User: How does this 65-residue minibinder sit on its target, a DUF3806 domain-containing protein from Nocardia?

Target: MSDDQMGFDIDVEQTAWGKWVDPDRQAAQARKFMDYAGIDRIPSKVWEKDSAEVKRLNRIVEGLFPDIDTAVANLAMTDAFVCFAGECFVEFTGGRWVDAEWADLELSPWNFSPAVACDTFDEDEIVVWQVVKDMIESPARSDYDGMFSHFVRVLREYAEDHAEKRREDSEESDNRDRLKF

Starting design: MRRAIMEHYTLYLEVRRLVRRLERRGAGDAEAFRRAFEDIVDDPDLTAAEFRARLQRLLEALQRR

Model: All structures and outcomes here are computed, not measured. The binder lays its second helix along an acidic surface. Its Tyr9 and Thr10 rest against target Val131, and a row of arginines faces target Asp124, Glu157, Asp161 and Glu164. From the first helix, Met6 touches target Trp102. Throughout, residues numbered above 100 are the target's, and the rest are the binder's.

User: What happens on changing arginine 21 to proline?

Model: A large predicted loss. Arg21 forms salt bridges with target Asp161 and Glu164, whereas the variant cannot be placed reliably. Proline lacks both the charge and a backbone hydrogen-bond donor, so it probably disrupts the second helix.

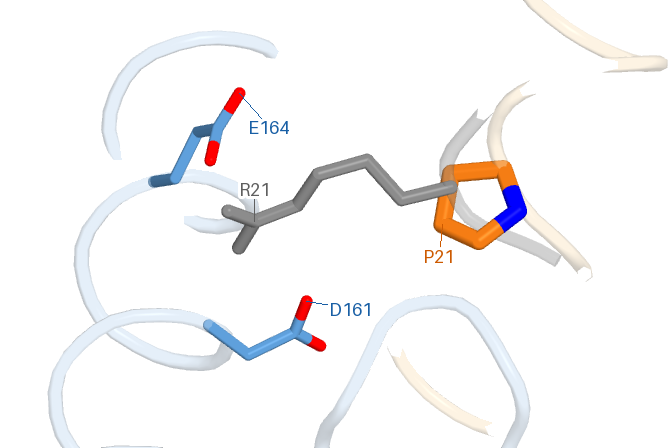
Arginine 21 to proline, overlaid on the earlier pose, with the old side chain gray, the new one orange and target Asp161 and Glu164 blue. Only one of the repeated predictions is pictured each time, with dashes for its possible hydrogen bonds; a bond that most other predictions lack is treated as absent in the text.

User: And threonine 10 to valine?

Model: This swap brings a predicted gain and becomes the current lead. Valine gives up threonine's hydrogen bonds to target Asp134 and His150 but still nestles against Val131, Asp134 and Val154. A similarly shaped nonpolar side chain may suit those two valines better. Binder Arg3 and Arg20 also pick up salt bridges.

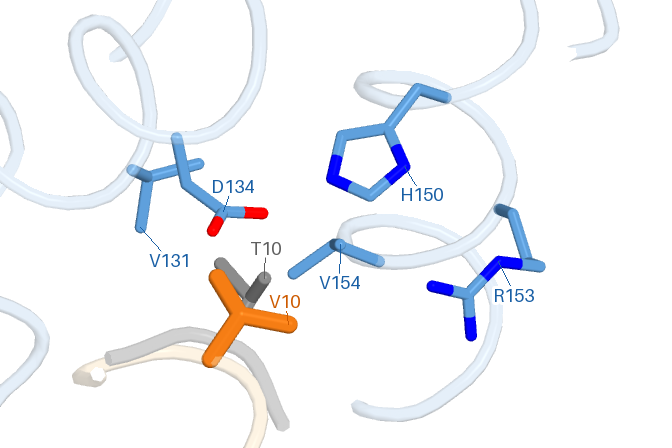
Threonine 10 to valine, with target Val131, Asp134, His150 and Val154.

User: What about methionine 6 to arginine?

Model: That is a predicted loss. Methionine touches target Trp102, Leu107 and Gln130, and of these arginine keeps only Leu107. It pairs with Asp104, but binder Arg3 loses that same partner, so packing seems to be surrendered for no extra salt bridge.

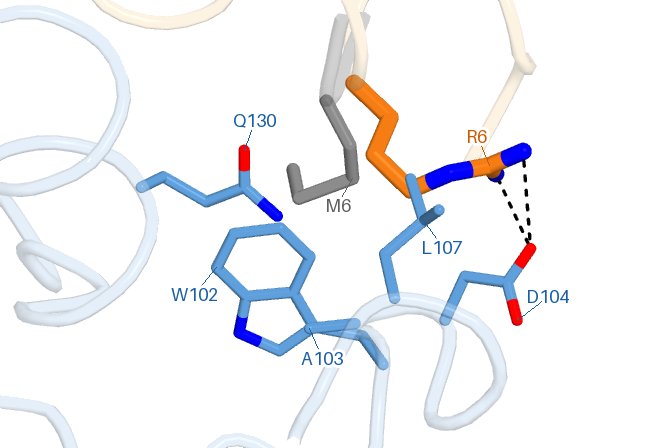
Methionine 6 to arginine, with target Trp102, Asp104, Leu107 and Gln130.

User: How does arginine 21 to methionine fare?

Model: It gives a predicted loss. In the current lead Arg21 has no lasting contact with the target, and methionine makes none either, so the contacts leave this unexplained.

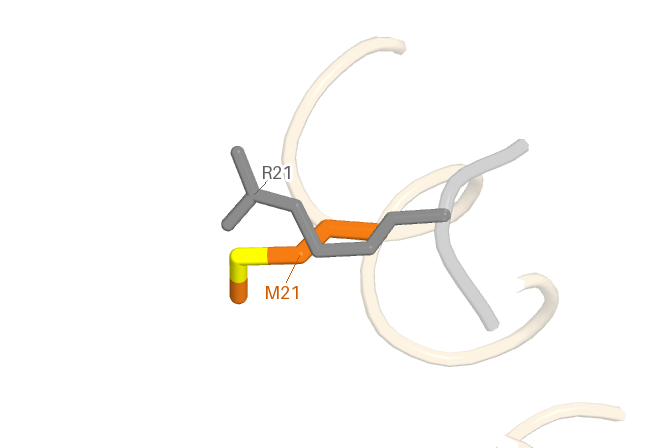
Arginine 21 to methionine, with no target residue near enough to draw.

User: And arginine 16 to histidine?

Model: A loss is predicted. Arg16 reaches from the second helix to form a salt bridge with target Asp124. Shorter, mostly neutral histidine probably cannot replace it, though the variant's placement is uncertain.

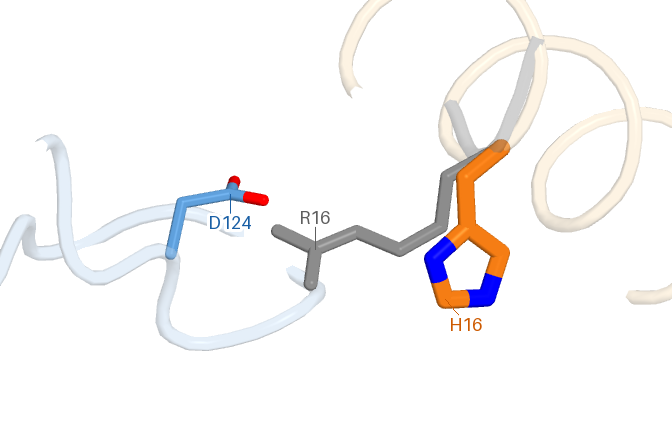
Arginine 16 to histidine, beside target Asp124.

User: What about arginine 16 to glutamine?

Model: Also a predicted loss. Neutral glutamine only grazes target Asp124. Binder Arg20 takes up a salt bridge there, apparently without compensating. Both swaps suggest that position 16 needs a long, positive side chain.

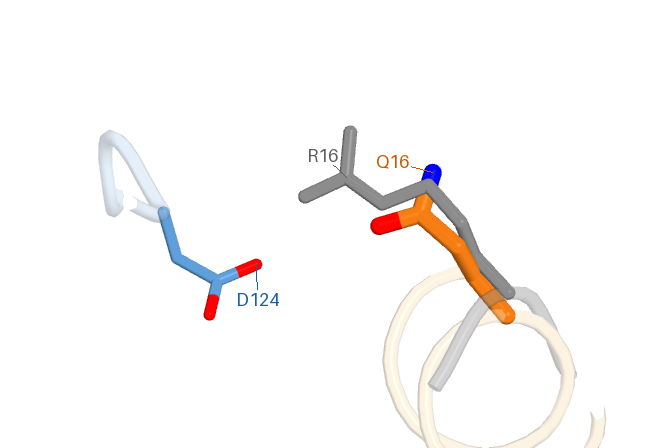
Arginine 16 to glutamine, beside target Asp124.

User: What does tyrosine 9 to tryptophan do?

Model: It yields a predicted gain, joining Val10 in the current lead. Tyrosine hydrogen-bonds to the backbone of target Glu125 and Val127. Tryptophan drops those bonds, stays against Val127 and Gln130, and adds Trp102 and Ile126, so its larger ring plausibly buries more surface. Elsewhere, binder Met6 gains a backbone hydrogen bond to Gln130, while Arg3 loses its bridge to Asp104.

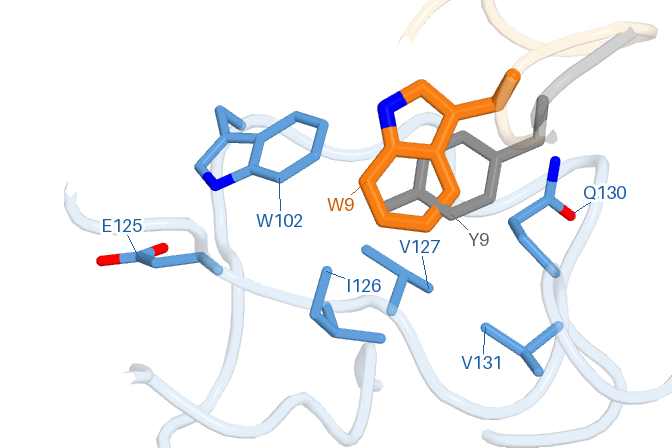
Tyrosine 9 to tryptophan, with target Trp102, Glu125, Ile126, Val127 and Gln130.

User: And glutamate 14 to arginine?

Model: The round ends in a predicted loss. On the second helix, Glu14 pairs with target Arg153 but sits near the like-charged Glu157. Arginine reverses this, pairing with Glu157 while approaching Arg153, so one repulsion seems to replace another. Binder Met6 also loses its hydrogen bond to Gln130.

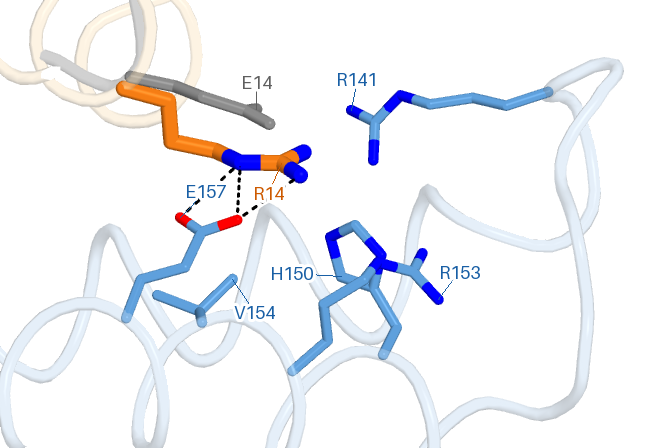
Glutamate 14 to arginine, with target Arg153, Val154 and Glu157.

User: What about glutamate 14 to arginine together with arginine 17 to leucine?

Model: The prediction is essentially unchanged, and the current lead stays. Arg14 takes over Arg17's salt bridge to target Glu157 and reaches Val154 and Tyr158, though it remains near Arg153. One helical turn along, Leu17 lies against Glu157, Tyr158 and Asp161. Leucine appears to offset Arg14's cost, perhaps by removing competition for Glu157.

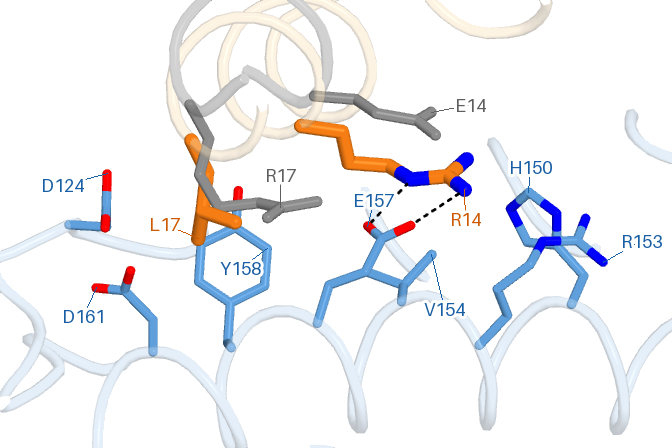
Glutamate 14 to arginine and arginine 17 to leucine, with target Arg153, Glu157, Tyr158 and Asp161.

User: How does glutamine 56 to arginine fare?

Model: It comes out as a predicted loss. Gln56, on the fourth helix, just brushes target Arg141, while arginine forms a salt bridge with Asp143. That new contact does not explain the result, although Arg141's positive charge may count against it.

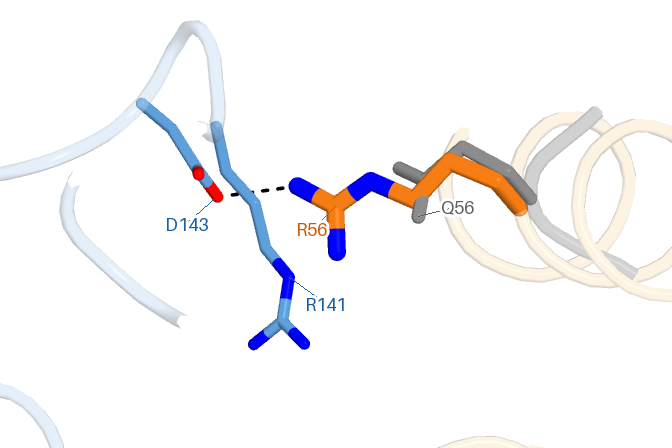
Glutamine 56 to arginine, with target Arg141 and Asp143.

User: And arginine 21 to methionine, now with Trp9 present?

Model: Here the predicted loss is large. Arg21 only skims target Asp161 and Glu164, and methionine finds no stable partner. The binder shifts, with Trp9 picking up Val131, Asp134 and Val154 while Met1 and Met6 leave Trp102. Positive charge at 21 may help orient the helix even without close contact, which would fit all three rounds there.

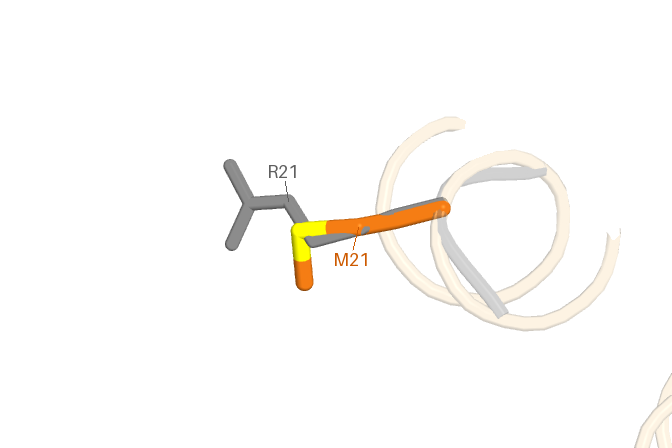
Arginine 21 to methionine, with the old binder overlaid on the new pose and no target residue near enough to draw.

User: What about methionine 6 to arginine together with arginine 17 to leucine?

Model: The pair gives a predicted gain, and both enter the current lead. Arg6 keeps methionine's contact with target Trp102 and its backbone hydrogen bond to Gln130. Leu17 trades the Glu157 salt bridge for packing against Tyr158 and Asp161, plausibly suiting the aromatic ring. Binder Trp9 and Val10 lose some packing but gain backbone hydrogen bonds to Gln130, and Trp9 bonds to Glu125's backbone. Neither swap is tested alone on this lead, so neither gets sole credit.

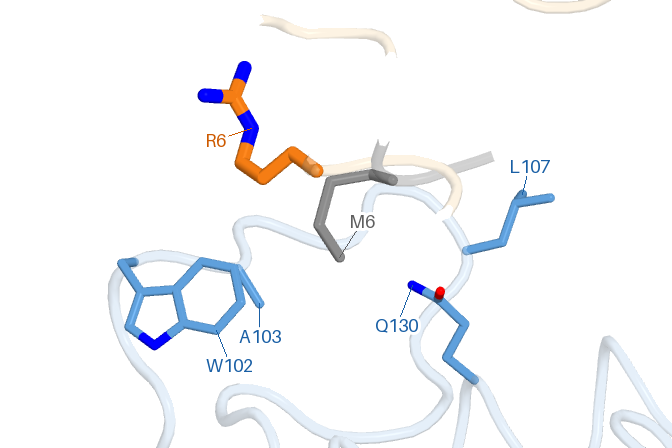
Methionine 6 to arginine, with target Trp102, Ala103, Leu107 and Gln130.

User: What does tryptophan 9 to tyrosine do?

Model: It causes a large predicted loss. Tryptophan touches target Trp102 and hydrogen-bonds to Glu125's backbone. Tyrosine instead bonds to Val127's backbone and rests against Val127, Gln130 and Val131. The binder moves, and its Arg6 leaves Trp102, suggesting that the larger ring anchors this end.

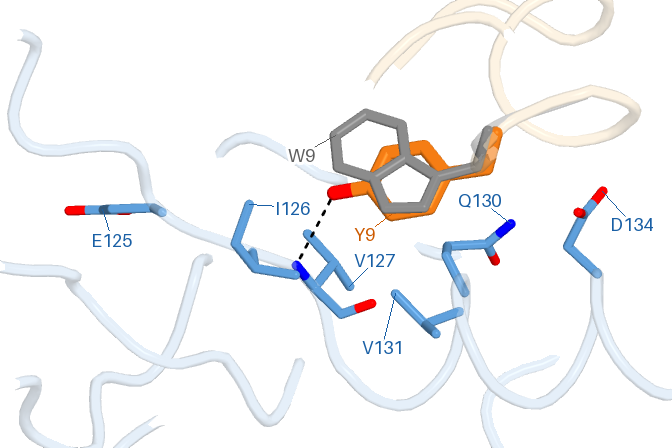
Tryptophan 9 to tyrosine, with the old binder overlaid on the new pose beside target Glu125, Val127, Gln130 and Val131.

User: And methionine 1 to proline?

Model: No real change is predicted, so Met1 stays. It touches target Trp102 from the binder's opening loop, while proline makes no consistent contact. That touch probably contributes little.

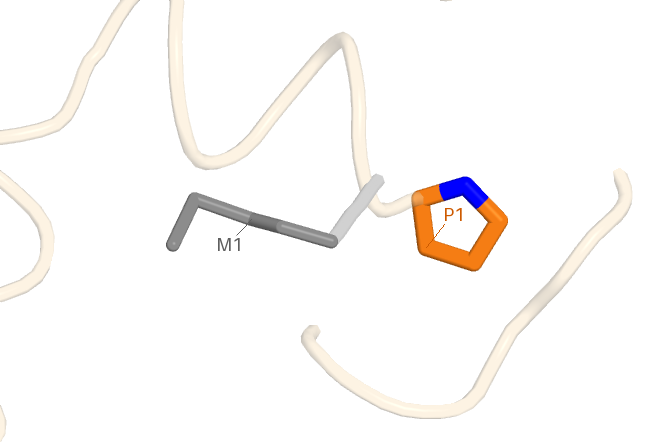
Methionine 1 to proline, with the old binder overlaid on the new pose and no target residue near enough to draw.

User: How does glutamate 14 to arginine fare on the current lead?

Model: It is a predicted gain and is kept. Glu14's bridge to target Arg153 and its repulsion with Glu157 give way to a bridge with Glu157 and packing against Val154 and Tyr158. Binder Arg3 gains a bridge to Glu106, and Leu13 a backbone hydrogen bond to Tyr158. Unlike in both earlier rounds with this swap, Arg14 avoids Arg153, perhaps because Arg6 and Leu17 together seat the helix differently.

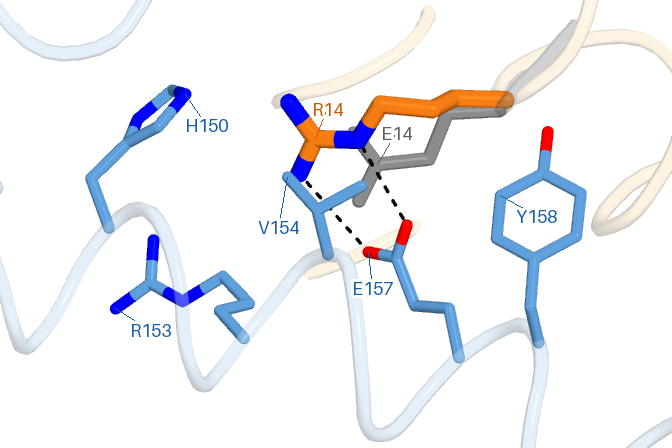
Glutamate 14 to arginine, with target Arg153, Val154, Glu157 and Tyr158.

User: Which design is best overall?

Model: The one carrying Arg6, Trp9, Val10, Arg14 and Leu17. It shows a large predicted gain over the start, with a confidently modelled interface.

Final design: MRRAIREHWVLYLRVRLLVRRLERRGAGDAEAFRRAFEDIVDDPDLTAAEFRARLQRLLEALQRR

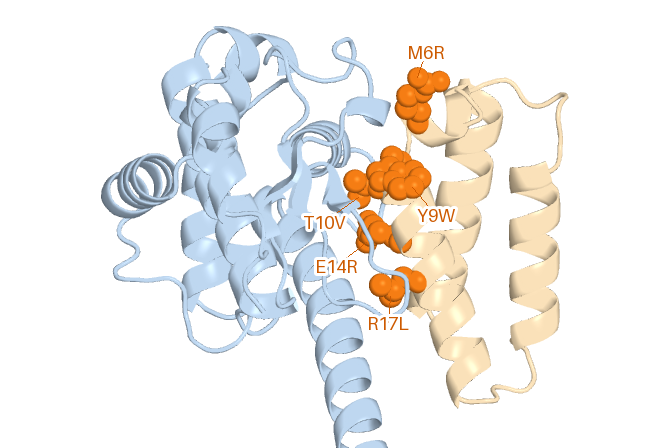
The final complex, with the target pale blue, the binder pale orange and the changed side chains as orange spheres.

User: What does this target want from a binder?

Model: The predictions favor a helix combining nonpolar anchors with positive charge. The anchors are tryptophan at 9 against target Trp102 and Val127, a small nonpolar residue at 10 against Val131, and leucine at 17 against Tyr158, favored alongside arginine at 6. Arginines at 16, 20, 21, 24 and 25 meet target Asp122, Asp124, Glu160, Asp161 and Glu164. Arginine at 14 suits Glu157, but brings a predicted gain only with Arg6 and Leu17 present.

The predictions argue against proline within that helix, a smaller ring at 9, neutral residues at 16 or 21, and added positive charge close to target Arg153 or at binder position 56.